User: A cysteine near the end of a helix marks the site this nanobody faces on its target, an ACT domain-containing protein from Eubacteriales.

The target sequence is: MERTLRAFIPNEPEVMMRVLALLKRKGYQMSKILMEESTMEAGAWLHITFNAESPLFSGAVNTLCKVVDVSAVEEVD

The starting nanobody is: QVQLVESGGGLVQAGGSLRLSCAASGIIVSKQVMGWYRQAPGKERELVAGIRGGDGSTYYADSVKGRFTISRDNAKNTVYLQMNSLKPEDTAVYYCAAGISLNSPWQYWGQGTQVTVSS

The predicted pose of the binder on its target:
């Protein structure tokens, strides 16, 4: 079963690229990537769908939370 | 290493108030979903209140709506549960938890703090 995280970041392509490059460098396999500008706050939700069999999902959460530009991380069902 | 340390529990008379604190280390409370669970003797652990990362939107169980308030202090990396108008049925061990969704298994749990409400 695939799982999707969303991370709140500045709406800047450079930040999105840094986050994705970090996750790829740590070995995460991402099947879907979507960025949605927020209507309520300055910034965007970056949605990342991971392969459901990866034992690294909790590691992905921890990785995203350590990025200074990531202000929130949550799972989307 | 993630640690969640609850405090503020105790004995209180019905109608009284308590504020529980959950001091977190190893995570940033403003970036994750935080919650308070309780477990009364012989019952299943239940989610009482939650607060989402980012905008801080909240969830409350029907049994505590209007009486309990979850909040956080990002500078202290601490989550609070203000419990007002306490009833004997609120007696339980209260646990702080951290996760990524109100509906997903929670990643980290505190050791719990006892709240006892006498009639």
């Amino acid at each position: 079963m695939e799982r999707t995280l969303r991370a709140f970041i500045p709406n800047e392509p450079e930040v999105m690229m840094r986050v994705l490059a970090l996750l790829k460098r740590k070995g995460y396999q991402m099947s879907k990537i979507l960025m949605e500008e927020s209507t309520m706050e300055a910034g965007a939700w970056l949605h990342i769908t991971f392969n459901a069999e990866s034992p690294l999902f909790s590691g992905a959460v921890n990785t995203l939370c350590k990025v200074v530009d990531v202000s929130a991380v949550e799972e989307v069902d | 290493q993630v640690q969640l340390v609850e405090s503020g529990g105790g004995l209180v008379q019905a109608g009284g108030s308590l504020r529980l604190s959950c001091a977190a280390s190893g995570i940033i409370v403003s970036k994750q979903v935080m919650g308070w669970y309780r477990q009364a003797p012989g019952k299943e652990r239940e989610l009482v209140a939650g607060i989402r990362g980012g905008d801080g939107s909240t969830y409350y169980a029907d049994s505590v709506k209007g009486r309990f308030t979850i909040s956080r202090d990002n500078a202290k990396n601490t989550v609070y549960l203000q419990m007002n108008s306490l009833k004997p049925e609120d007696t339980a061990v209260y646990y702080c938890a951290a996760g990524i969704s109100l509906n997903s298994p929670w990643q980290y749990w505190g050791q719990g703090t006892q709240v006892t409400v006498s009639s």

How should I read your answers about edits to the nanobody?

Reply: Every structure and every change in binding comes from computation, not from measurement. Residues are numbered sequentially along each chain, with no antibody numbering scheme. Each candidate is compared with its parent, the best design up to that point.

User: Rate Ser104Tyr, in CDR3, as positive, negative or null for affinity.

Reply: Negative, most likely. The binder's Ser104 hydrogen-bonds to the target's Glu75, and with tyrosine there is no reliable placement of the nanobody. Tyrosine also has a hydroxyl, but carries it on a bulky ring, perhaps too far out for that bond.

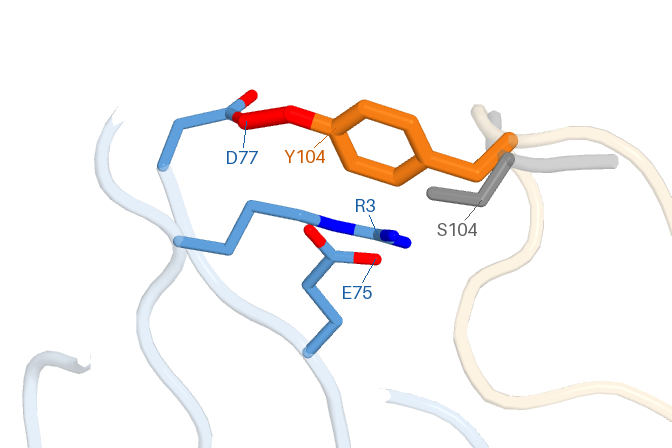
Ser104Tyr beside the target's Arg3, Glu75 and Asp77, with the old side chain gray, the new one orange and target residues blue. Each close-up shows one of several predicted models, with close polar atoms joined by dashes; the text follows the consensus of the predictions, so the two can differ.

User: Were the binder to carry Lys31Met, in CDR1, how would it fare?

Reply: Likely worse than the parent. Lys31 hydrogen-bonds to the target's backbone at Cys65, Val67 and Val70, where the helix gives way to a loop. It also lies against Cys65, Val70 and Ser71, and its main chain pairs with that of Val73. Methionine has a similar shape but no charged tip to donate hydrogen bonds, which may be why its binding mode is uncertain.

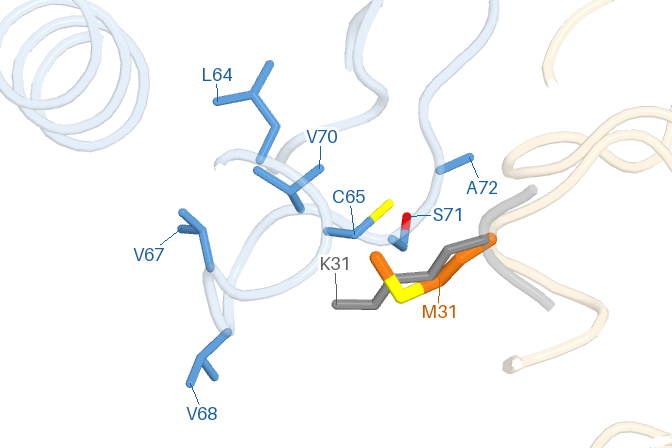
Lys31Met with the target's Cys65, Val67, Val70 and Ser71.

User: Is it a worse binder after Ile28Leu, also in CDR1?

Reply: Yes, it is predicted to bind worse. Ile28 only grazes the target's Cys65, yet the leucine candidate has no dependable docked structure. So light a contact does not explain the loss; the different branching might alter the loop's shape.

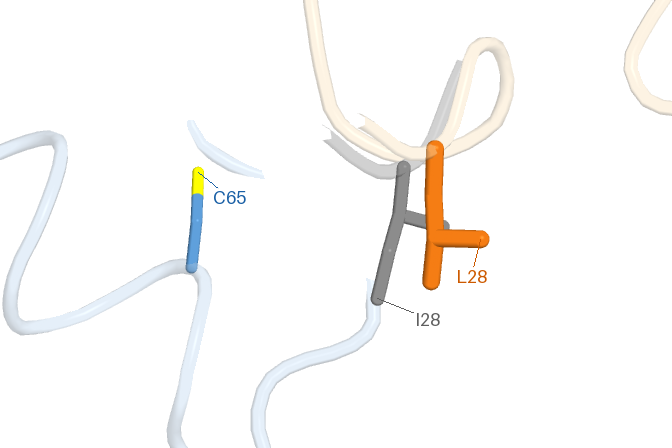
Ile28Leu near the target's Cys65.

User: Is binding preserved, improved or reduced following Tyr108Leu, in CDR3?

Reply: Preserved, by the prediction. Tyr108 just brushes the target's Asn62, and leucine makes no consistent contact, so that touch seems dispensable. The starting design remains the parent.

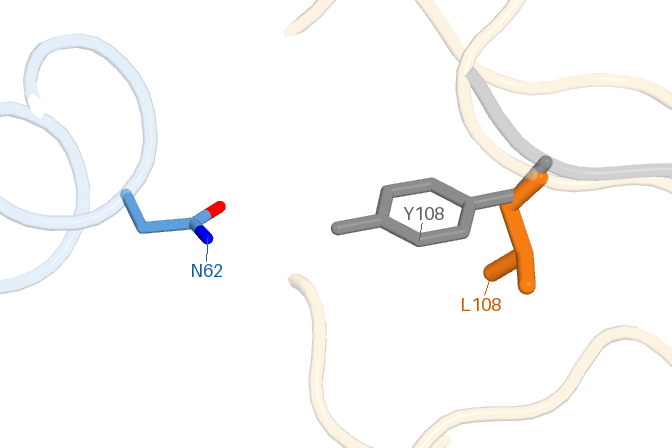
Tyr108Leu near the target's Asn62.

User: How do you rate Asp55Arg, in CDR2?

Reply: Positive, most likely. Asp55 sits at the fringe of the target's Glu41, acid beside acid. Arginine reaches farther and rests against both Met40 and Glu41. Replacing a like charge with an opposite one plausibly helps, as may the added contact. This candidate becomes the parent.

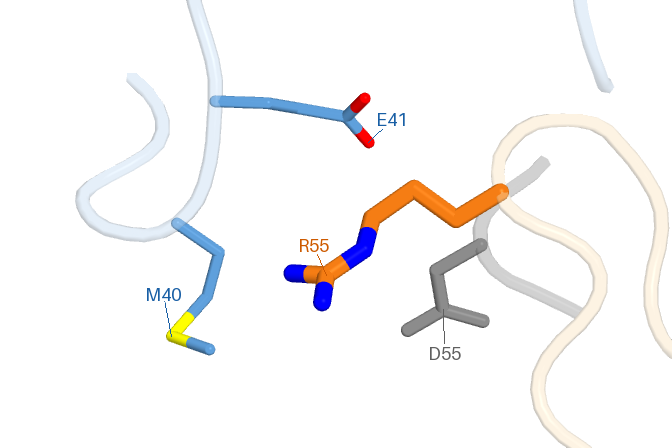
Asp55Arg with the target's Met40 and Glu41.

User: How would the new parent fare with Lys31Leu?

Reply: Likely far worse. Leucine cannot reproduce lysine's hydrogen bonds to the target's backbone at Cys65, Val67 and Val70, and no trustworthy complex emerges. Together with methionine, it suggests that hydrophobic bulk is not enough here.

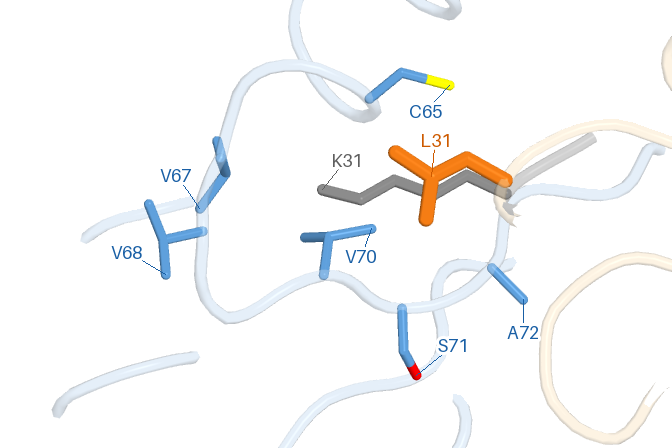
Lys31Leu overlaid on the parent's complex, with the target's Cys65, Val67, Val70 and Ser71.

User: Does Arg52Glu, in CDR2, make it a worse binder?

Reply: Yes, much worse in the prediction. Arg52 forms a salt bridge with the target's Glu74, although it also lies near the like-charged Arg6. With glutamate, the nanobody's position becomes uncertain. An acid might suit Arg6, but it gives up the bridge and would repel Glu74, which appears to matter more.

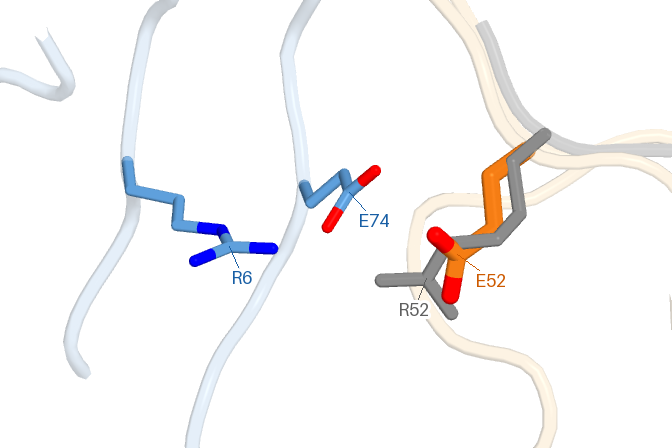
Arg52Glu with the target's Arg6 and Glu74.

User: Does Lys31Arg preserve, improve or reduce binding?

Reply: Predicted binding is sharply reduced. Arginine keeps the positive charge, yet no convincing arrangement replaces lysine's hold on the target's Cys65, Val67 and Val70. Its broad, flat tip may fit those backbone oxygens less well than a compact ammonium group does.

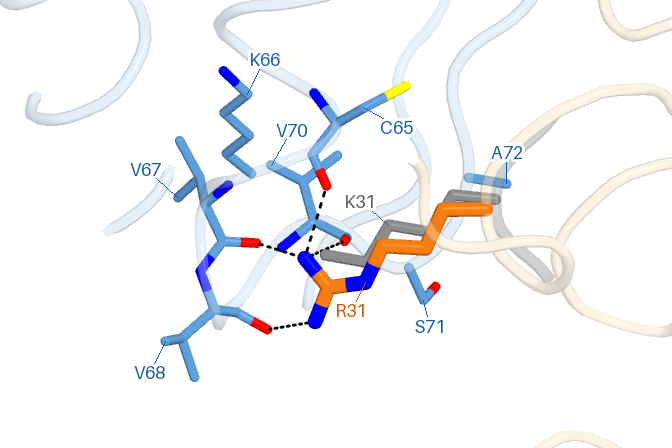
Lys31Arg with the target's Cys65, Val67, Val70 and Ser71.

User: Is Ser101Arg, in CDR3, positive, negative or null?

Reply: Most likely positive. Ser101 hardly reaches the target's Glu75. Arginine lies along that residue and forms salt bridges with both Glu75 and Asp77, so a long, positive side chain seems well matched to this acidic stretch. The edit joins Asp55Arg in the parent.

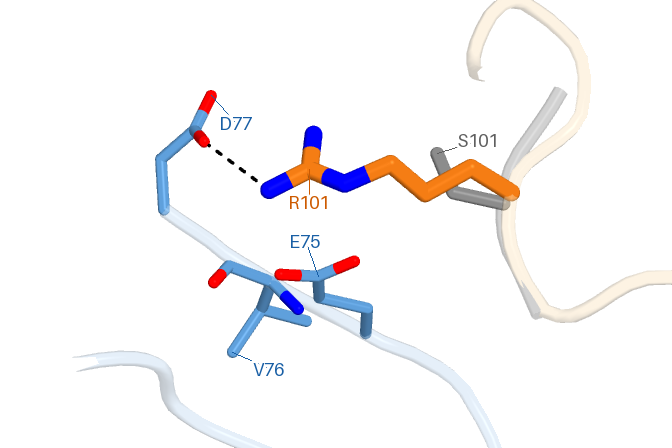
Ser101Arg with the target's Glu75, Val76 and Asp77.

User: What if the binder carried Ile100Tyr, next door?

Reply: It would likely do better than the parent. Ile100 contacts the target's Phe57, Val61, Glu74 and Glu75, and its main chain hydrogen-bonds to that of Glu75. Tyrosine keeps this bond and the packing on Phe57, Val61 and Glu75, while trading Glu74 for Ser58. Its ring probably fills the space between helix and strand more fully. This edit is carried forward too.

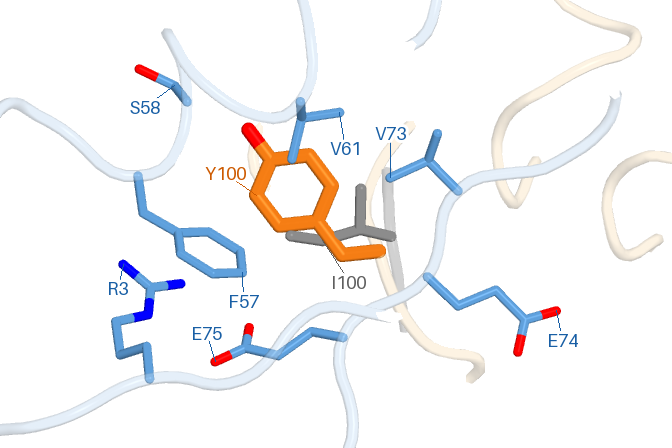
Ile100Tyr with the target's Phe57, Ser58, Val61, Glu74 and Glu75.

User: Is binding worse after Arg101Tyr?

Reply: Yes, it is expected to be far worse. A neutral ring cannot make arginine's salt bridges with the target's Glu75 and Asp77, and the candidate has no well-defined placement. The earlier gain therefore seems to depend on charge more than size.

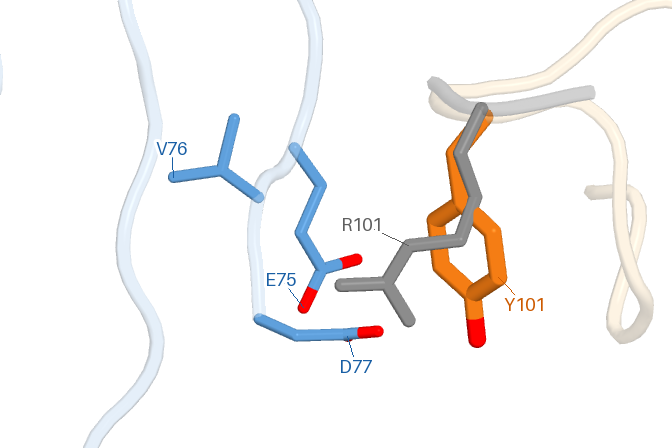
Arg101Tyr with the target's Glu75, Val76 and Asp77.

User: Following Ser30Thr, in CDR1, is binding preserved, improved or reduced?

Reply: Preserved, as modelled. Serine and threonine both only skim the target's Ser71, so the extra methyl group apparently has little to gain or disturb. The parent keeps its serine.

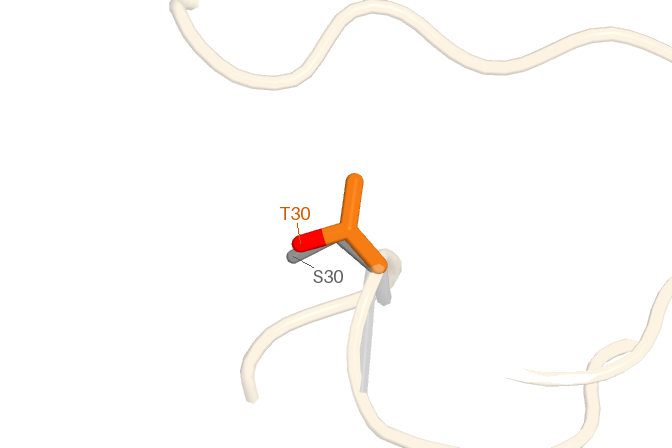
Ser30Thr, with no target residue close enough to be drawn.

User: Rate Arg52Lys for affinity.

Reply: Strongly negative, most likely. The nanobody shifts on the target, and the salt bridge from position 52 to Glu74 is lost. Lys52 instead touches Val70 and hydrogen-bonds to the backbone of Cys65, Val67 and Val70, the spot Lys31 occupies in the parent. That spot seems to attract lysine, while holding Glu74 may require arginine's reach and forked tip.

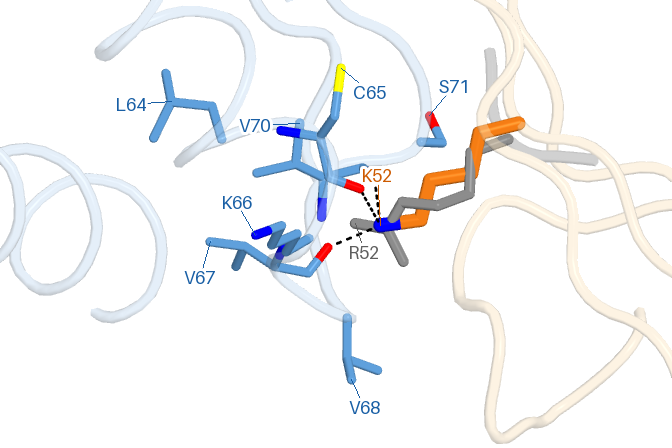
Arg52Lys with the two designs superimposed, showing the target's Cys65, Val67 and Val70.

User: How would Tyr100Asn fare against the parent?

Reply: Likely far worse. Asparagine retains the main-chain bond to the target's Glu75 but loses the packing on Phe57, Ser58, Val61 and Glu75. Elsewhere, the binder's Gly54 loses its main-chain bond to the target's Ser71. A small polar side chain presumably leaves this largely hydrophobic patch unfilled and loosens the wider fit.

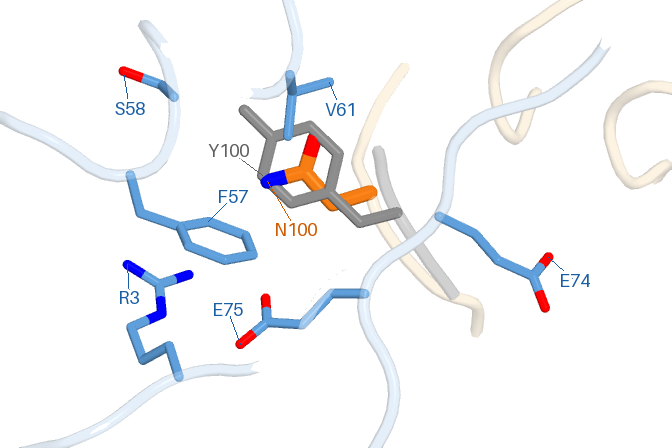
Tyr100Asn with the target's Phe57, Ser58, Val61 and Glu75.

User: Is it a worse binder with Arg52Leu?

Reply: Yes, the computed loss is large. Leucine removes the like-charge pairing with the target's Arg6, but also the salt bridge with Glu74, and the docking becomes unreliable. With glutamate and lysine faring badly too, the position appears to need arginine specifically.

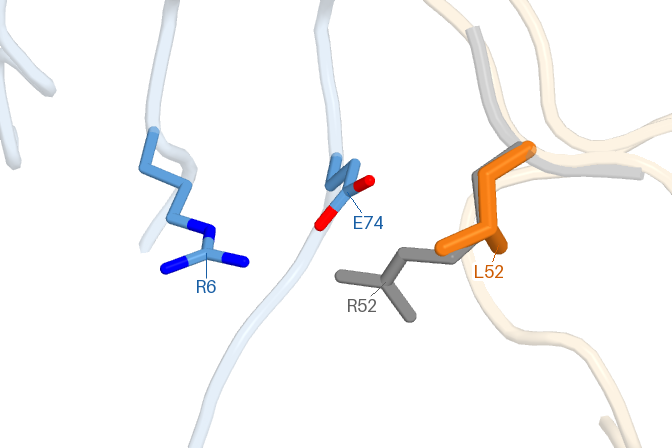
Arg52Leu overlaid on the parent's complex, with the target's Arg6 and Glu74.

User: On the present parent, does Lys31Arg preserve, improve or reduce binding?

Reply: It again greatly reduces predicted binding. This time arginine does settle in, hydrogen-bonding to the target's backbone at Cys65, Val67 and Val70 and keeping the main-chain pairing with Val73. It still lies against Cys65 and Ser71, but no longer Val70. That small difference hardly explains so large a drop, though it is consistent with a poorer fit for the wider tip.

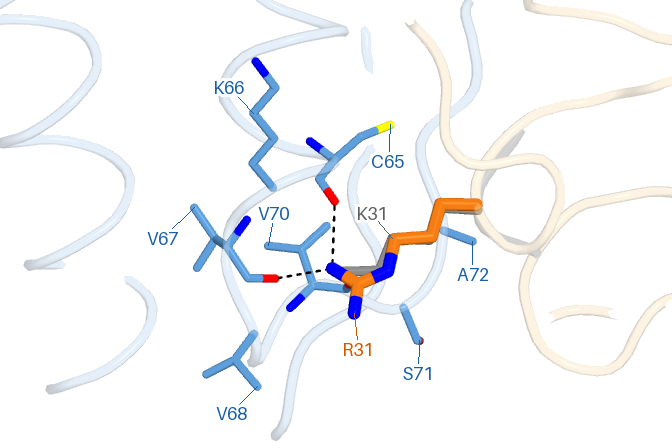
Lys31Arg on this parent, with the target's Cys65, Val67, Val70 and Ser71.

User: How do you rate Gln32Trp, in CDR1?

Reply: Very negative, most likely. Gln32 rests on the target's Cys65, and tryptophan touches Val61 as well. However, the main-chain bond between the binder's Gly54 and the target's Ser71 disappears. The large ring may wedge the partners apart, costing more than its extra contact returns.

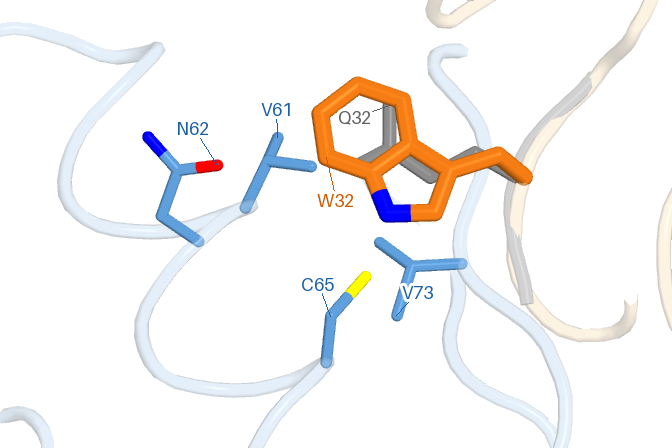
Gln32Trp with the target's Val61, Asn62, Cys65 and Val73.

User: Were the binder to carry Tyr100Phe, how would it compare?

Reply: Likely worse than the parent. Phenylalanine meets the same target residues, Phe57, Ser58, Val61 and Glu75, and keeps the main-chain bond to Glu75. The contacts do not explain the loss. Tyrosine's hydroxyl seems to contribute, but no hydrogen bond from it is identified.

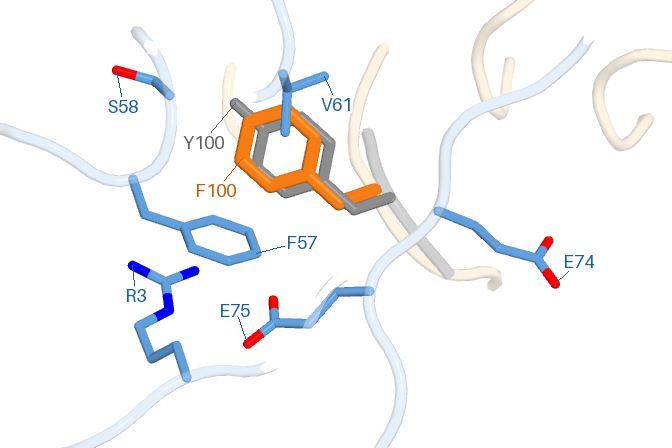
Tyr100Phe with the target's Phe57, Ser58, Val61 and Glu75.

User: Which design comes out best overall?

Reply: The one carrying Asp55Arg + Ile100Tyr + Ser101Arg. It is predicted to bind far better than the starting nanobody, with a confidently modelled interface in which Arg55 now forms a salt bridge with the target's Glu41.

Its sequence is: QVQLVESGGGLVQAGGSLRLSCAASGIIVSKQVMGWYRQAPGKERELVAGIRGGRGSTYYADSVKGRFTISRDNAKNTVYLQMNSLKPEDTAVYYCAAGYRLNSPWQYWGQGTQVTVSS

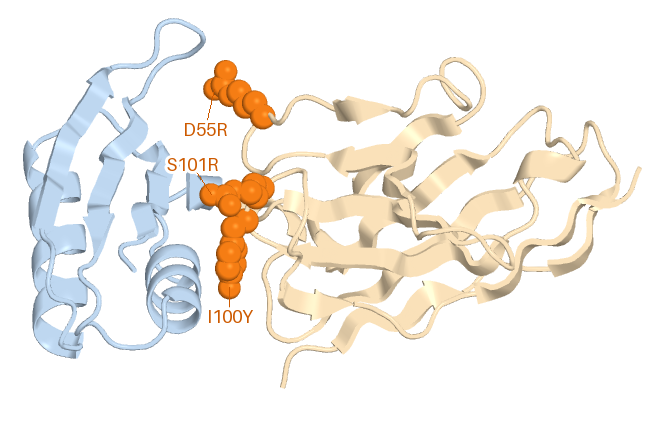
The whole final complex, with the target pale blue, the binder pale orange and the side chains that differ from the start as orange spheres.

User: What does this target want from a binder?

Reply: The predictions favor lysine at binder position 31, pointing into the target's backbone around Cys65, Val67 and Val70. They favor arginine at 52, 55 and 101, facing the target's acids: Glu74, Glu41, and the Glu75 and Asp77 pair, respectively. At 100 they favor a large aromatic side chain against the target's Phe57, Ser58 and Val61, with tyrosine the best of those tried.

Main-chain hydrogen bonds accompany these side chains, joining the binder's Lys31, Gly54 and Tyr100 to the target's strand at Val73, Ser71 and Glu75. The binder's Ile28, Gln32 and Ser104 are best left alone, while positions 30 and 108 tolerate the edits tried without gaining from them.

The predictions argue against removing the positive charge at 31, 52 or 101, placing a small polar residue at 100, or adding bulky rings at 32 or 104. They also warn against treating lysine and arginine as interchangeable: position 31 favors one and position 52 the other.